Biochemist: The target is a bacterial cupin type-2 domain-containing protein.

Target sequence: MEVVRLWEEEGVTVPEPYHRHIKIVLAPDKRNVAEITFSHVAIYPHGKTDYHSHDRPELIIVTAGRGKSICDGREIQVEPDMALWAKAGEKHQMINECDEMMKLLTVFTPAYRAEDLLGGILEAARKDS

Starting minibinder: SRSGRPFTPEEERRLRRILRRYRRYFRVARRRGDPALYQLIVEALSQFSGFSEEEIRRFLELL

Structural biologist: Every structure and binding outcome here is computed, and none is measured.

Biochemist: What happens with E to H at position 43 of the binder?

Structural biologist: E43, in the binder's second helix, rests against target V12 and hydrogen-bonds to the backbone of T13. Predicted affinity is lower than for the starting design, and the variant has no reliable placement on the target. Histidine's shorter, stiffer side chain may be unable to reach that backbone.

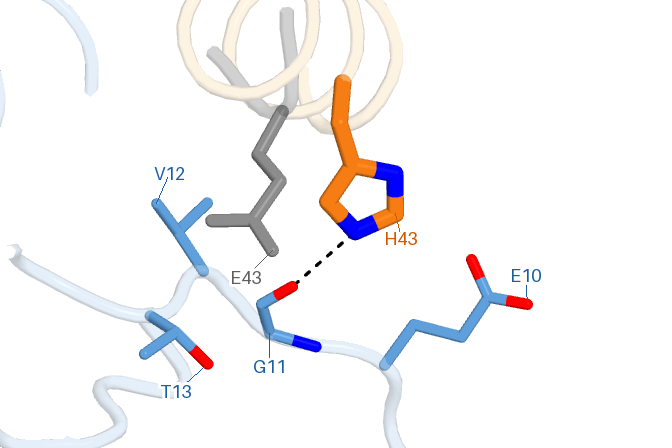
E to H at position 43 near target V12 and T13, with the old side chain gray, the new one orange and target residues blue. In every panel, a dashed line is a polar contact in that particular model; only those that persist from model to model count as bonds in the text.

Biochemist: And L to K at position 40?

Structural biologist: L40, also in the second helix, sits against target V12, I121 and L122. The variant comes out behind in the prediction, with its binding geometry uncertain. Burying a charge among these hydrophobic side chains is probably costly.

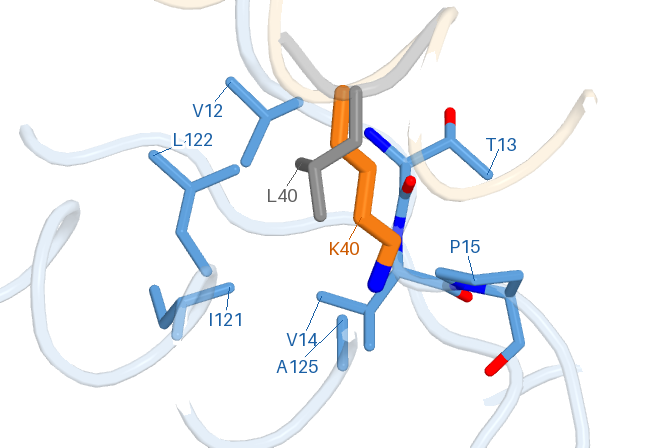
L to K at position 40, overlaid on the earlier pose near target V12, I121 and L122.

Biochemist: What about R to F at position 21 with R to K at position 32?

Structural biologist: Both are in the first helix. R21 lies against target E115 and forms a salt bridge with it. R32 hydrogen-bonds to target S129 and the backbone of R126, close to that arginine's positive charge. Predicted affinity is lower, and no dependable complex emerges. Phenylalanine cannot form a salt bridge, but either replacement could be responsible.

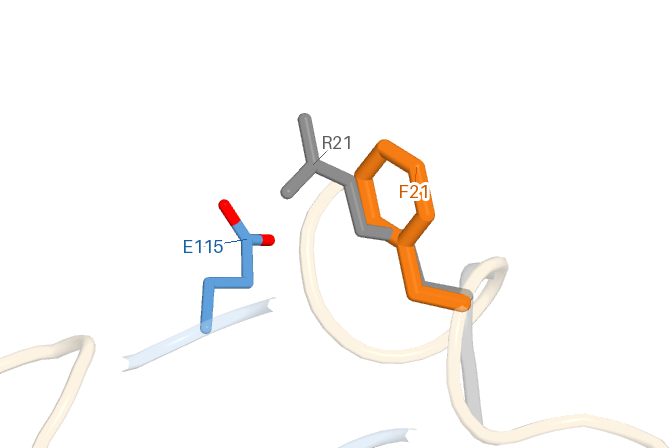
R to F at position 21, overlaid on the earlier pose beside target E115.

Biochemist: Next, E to V at position 43 and F to Y at position 48?

Structural biologist: E43 contacts target V12 and T13, while F48, in the second helix, leans on target A114, E115 and L118. This pair falls behind in the prediction and cannot be placed with confidence. Valine has no side-chain hydrogen bond to offer, and tyrosine adds a hydroxyl that may fit poorly.

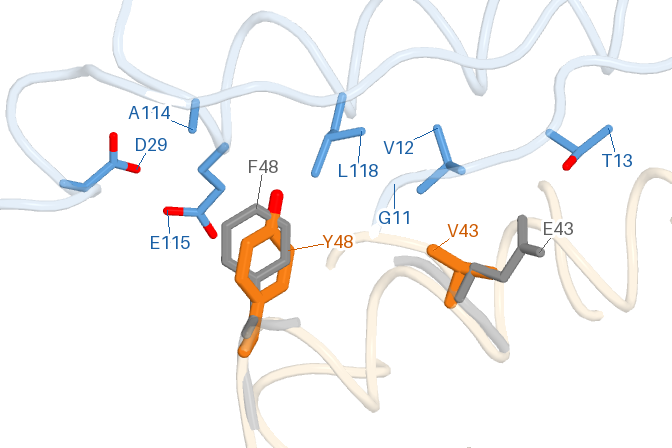
E to V at position 43 and F to Y at position 48, overlaid on the earlier pose near target V12, T13 and L118.

Biochemist: How about R to Y at position 21 and R to H at position 32?

Structural biologist: These arginines supply the salt bridge to target E115 and hydrogen bonds to R126 and S129, respectively. Predicted affinity is lower, with no trustworthy pose. Losing the charge at 21 is again a plausible cause, though histidine's shorter reach could also matter.

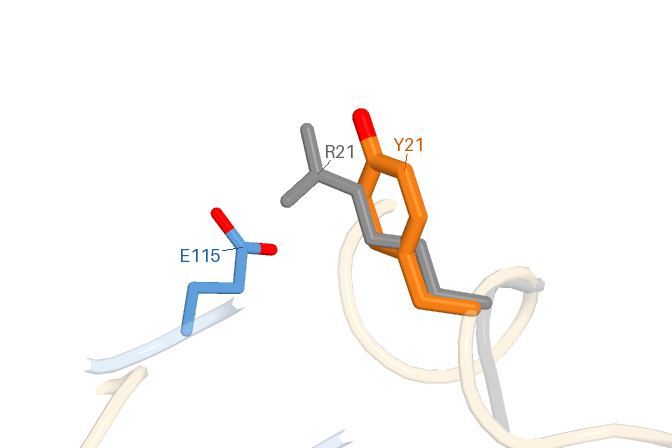
R to Y at position 21, overlaid on the earlier pose beside target E115.

Biochemist: And R to H at position 32 with A to W at position 36?

Structural biologist: R32 bonds to target R126 and S129, and A36, in the second helix, touches target P15. The variant trails in the prediction, and its docking is unresolved. Tryptophan may crowd the proline, or the arginine's hydrogen bonds may be missed.

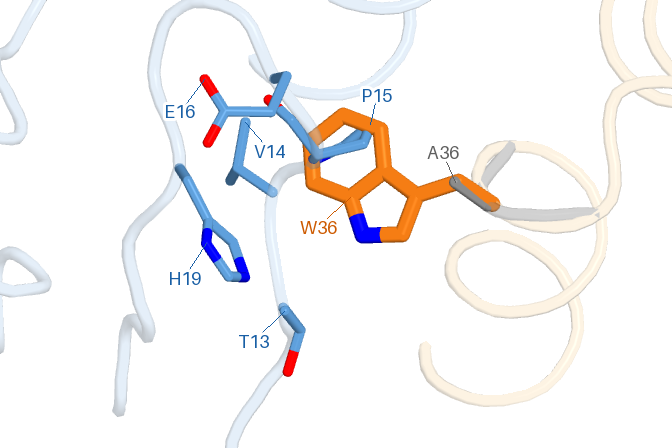
A to W at position 36, overlaid on the earlier pose near target P15.

Biochemist: What about R to E at position 32 and L to I at position 40?

Structural biologist: R32 sits by target R126 and S129, and L40 against V12, I121 and L122. Predicted affinity is lower, again without a credible pose. Glutamate might seem a good partner for R126, but it cannot donate arginine's hydrogen bonds. Isoleucine also branches closer to the backbone than leucine, which could disturb the fit.

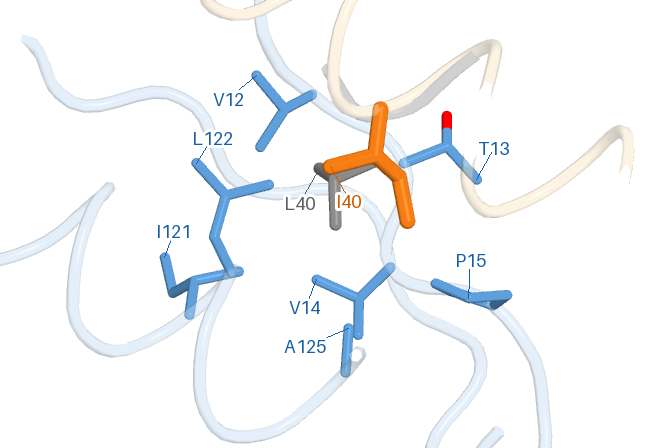
L to I at position 40, overlaid on the earlier pose near target V12, I121 and L122.

Biochemist: Then R to K at position 24 and L to M at position 37?

Structural biologist: R24, in the first helix, forms a salt bridge with target E123 and lies near R126. L37, in the second, only grazes target L122, A125, R126 and S129. The pair comes out behind in the prediction, with no settled placement. Both replacements are conservative, and the contacts do not explain the loss.

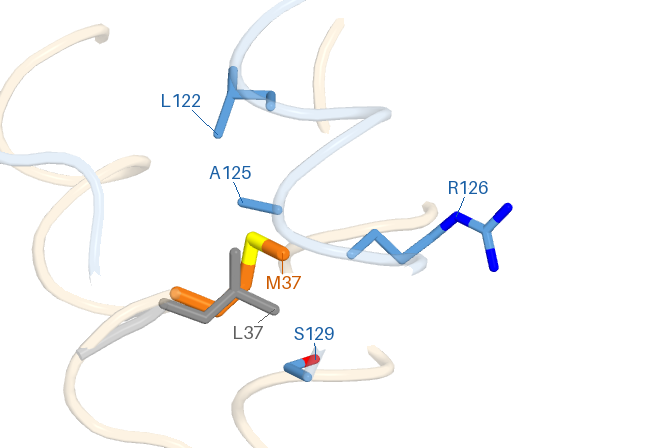
L to M at position 37, overlaid on the earlier pose near target L122, A125 and R126.

Biochemist: What does E to Q at position 43 do?

Structural biologist: The glutamate touches target V12 and bonds to the T13 backbone. Predicted affinity is higher, so this becomes the best design so far. Q43 keeps both contacts, although binder R32 loses its bond to the S129 backbone. Unlike histidine or valine, glutamine preserves glutamate's reach. It can also donate a hydrogen bond and sheds a negative charge near target E10, either of which may help.

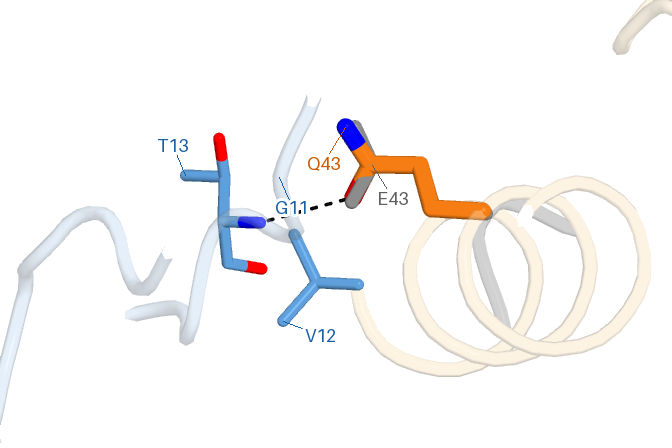
E to Q at position 43 beside target G11, V12 and T13.

Biochemist: From that design, R to H at position 21?

Structural biologist: R21 now forms salt bridges with both target E115 and D116. Predicted affinity is much lower, and the pose becomes unreliable. This replacement stands alone, so it supports the inference that the acidic pair favors a long, positive side chain, which histidine, phenylalanine and tyrosine do not provide.

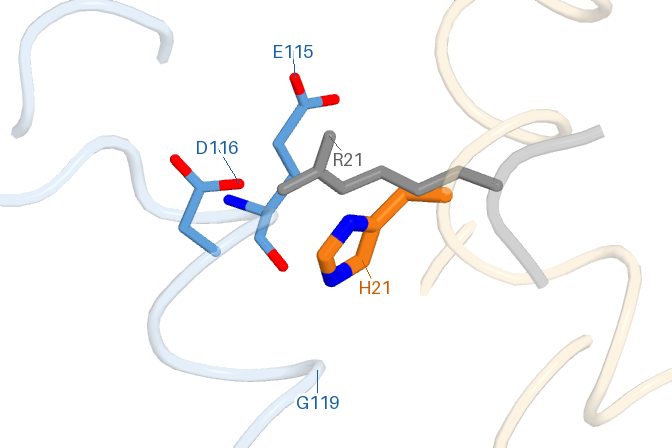
R to H at position 21 near target E115 and D116.

Biochemist: And L to N at position 40?

Structural biologist: L40 still nestles among target V12, I121 and L122. The variant comes out far behind in the prediction, without a convincing complex. As with lysine, a polar group probably serves this hydrophobic patch poorly.

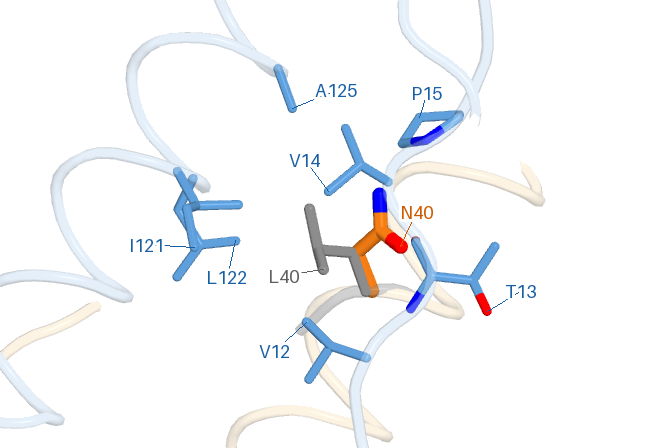
L to N at position 40, overlaid on the earlier pose near target V12, I121 and L122.

Biochemist: How about F to M at position 48?

Structural biologist: F48 rests on target A114, E115 and L118. This variant comes out ahead in the prediction and is carried forward. M48 keeps the same partners, while binder Y22 gains contact with target L118 and binder Q47 with G11. A flexible methionine may let its neighbors settle closer than an aromatic ring does.

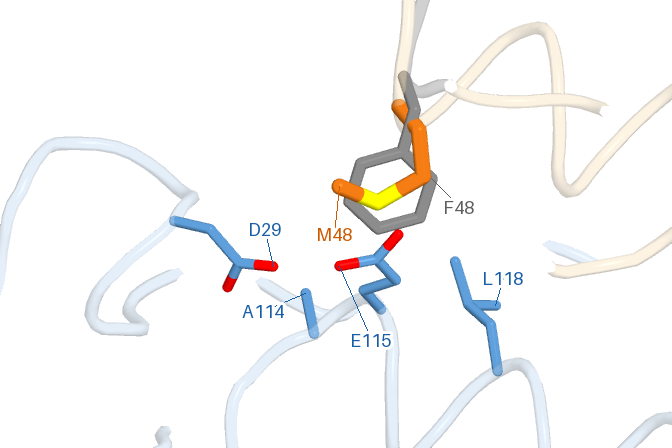
F to M at position 48 near target A114, E115 and L118.

Biochemist: Next, L to F at position 37?

Structural biologist: In the best design so far, L37 touches target A125. Predicted affinity is about unchanged, so leucine stays. F37 reaches R126 as well, but binder Y22 loses its contact with L118 and its bond to the E115 backbone, and D34, in the binder's loop, loses its bond to S129. The gain and losses may cancel.

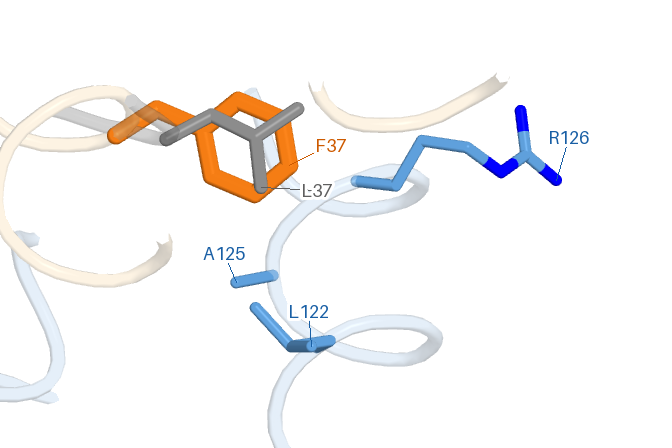
L to F at position 37 near target A125 and R126.

Biochemist: What about A to G at position 36 and L to F at position 40?

Structural biologist: A36 meets target P15, and L40 meets V12, I121 and L122. Predicted affinity is far lower, and the binder's position is uncertain. Glycine removes a methyl group and tends to destabilize helices, while phenylalanine may be too bulky here. The two effects cannot be separated.

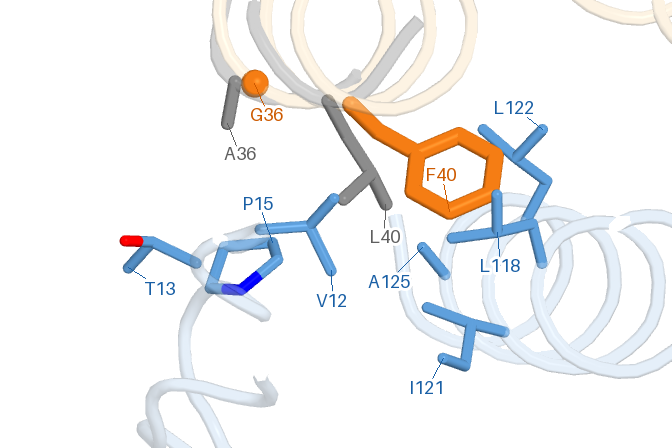
A to G at position 36 and L to F at position 40, overlaid on the earlier pose near target V12, P15 and L122.

Biochemist: And Y to H at position 25 with A to D at position 44?

Structural biologist: Y25, in the first helix, lies along target L122, E123 and R126 and hydrogen-bonds to E123. A44, in the second, touches target L118. The prediction puts this variant far behind, with no firm pose. Histidine may cover less of the target helix, and aspartate would bring a charge against a leucine. Either could account for it.

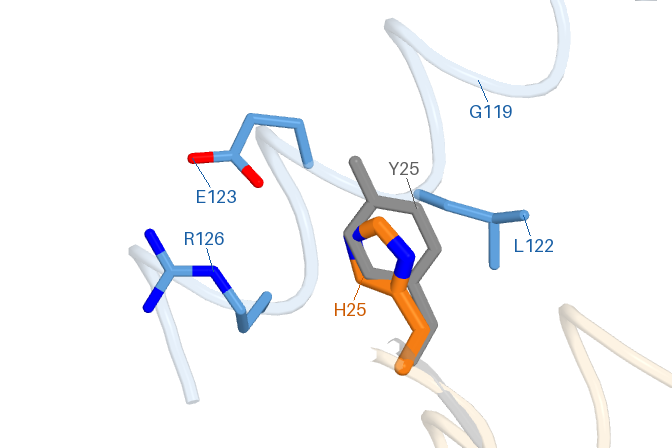
Y to H at position 25, overlaid on the earlier pose near target L122, E123 and R126.

Biochemist: How about V to H at position 28 with L to F at position 37?

Structural biologist: V28, in the first helix, touches target R126, and L37 touches A125. Predicted affinity is higher, and both replacements are kept. H28 holds the R126 contact and adds a hydrogen bond to S129, while F37 spreads across L122, A125, R126 and S129. Binder R24 and R32 no longer sit close to R126's like charge, and R32 trades its bond to the R126 backbone for one to the S129 backbone. Since F37 alone makes little difference, H28 probably matters, by itself or together with the ring.

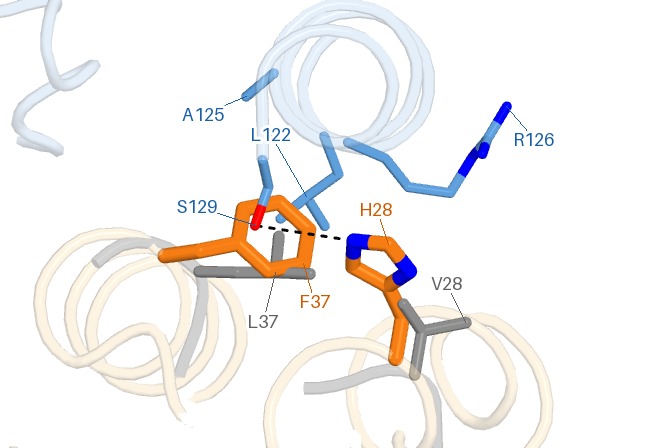
V to H at position 28 and L to F at position 37 near target L122, A125, R126 and S129.

Biochemist: Then A to V at position 44 and Q to F at position 47?

Structural biologist: Both are in the second helix, where A44 touches target L118 and Q47 now hydrogen-bonds to target K30. The pair comes out ahead in the prediction, making it the best design so far. V44 reaches L118 and L122, and F47 lies against I24, K30 and L118, although binder L40 loses I121 and M48 loses A114. Fuller hydrophobic packing around L118 may explain the gain, but neither replacement can be credited alone.

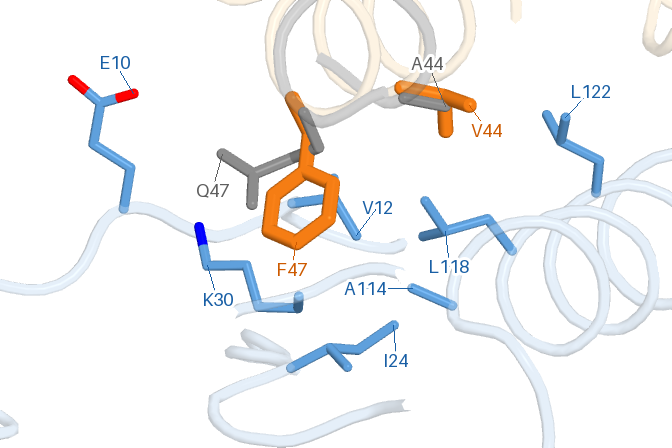
A to V at position 44 and Q to F at position 47 near target I24, K30, L118 and L122.

Biochemist: And F to E at position 47?

Structural biologist: F47 contacts target I24, K30 and L118. The variant comes out about level in the prediction, so phenylalanine stays. E47 gives up that packing and forms a salt bridge with K30. Lysine offers both a hydrocarbon stem and a charged tip, which may be why such different partners serve similarly.

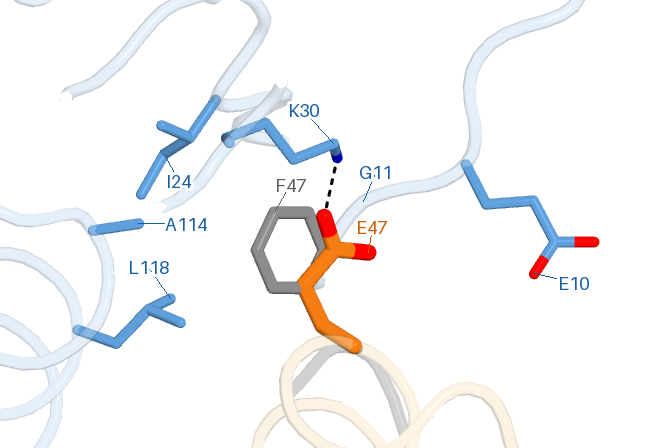
F to E at position 47 near target I24, K30 and L118.

Biochemist: Which design is best overall?

Structural biologist: The one carrying H28, F37, Q43, V44, F47 and M48. Its predicted affinity is far higher than the starting design's, and its interface is modelled with confidence.

Final sequence: SRSGRPFTPEEERRLRRILRRYRRYFRHARRRGDPAFYQLIVQVLSFMSGFSEEEIRRFLELL

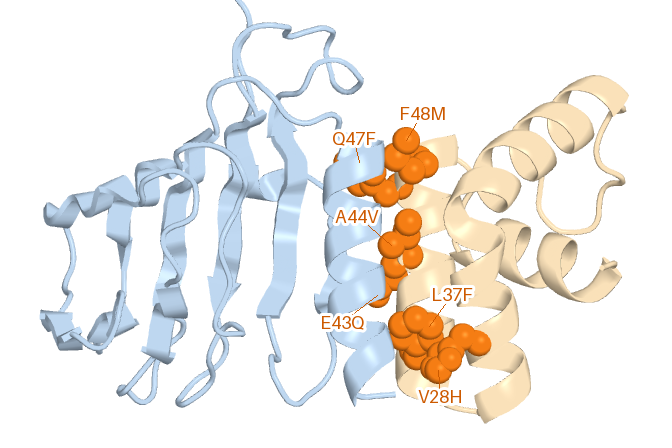
The whole final complex, with the target pale blue, the binder pale orange and side chains that differ from the start as orange spheres.

Biochemist: What does this target want from a binder?

Structural biologist: The predictions favor hydrophobic cover over target L118, L122 and the neighboring V12. That means leucine at binder position 40 and flexible methionine at 48, with Y22, Y25, F37 and V44 also lining the target helix and a small alanine at 36 beside P15.

Around that core, they favor arginine at 21 for target E115 and D116, and glutamine at 43 for the T13 backbone. R24 and Y25 engage target E123, while H28, R32 and D34 hydrogen-bond to S129, with H28 favored in combination with F37. Position 47 accepts either phenylalanine or glutamate against K30.

The clearest things to avoid are polar or charged residues at 40, and histidine at 21 or 43. Replacing R32, Y25 or A36, or putting aspartate at 44, also looks unfavorable in the predictions, though that evidence comes only from paired replacements.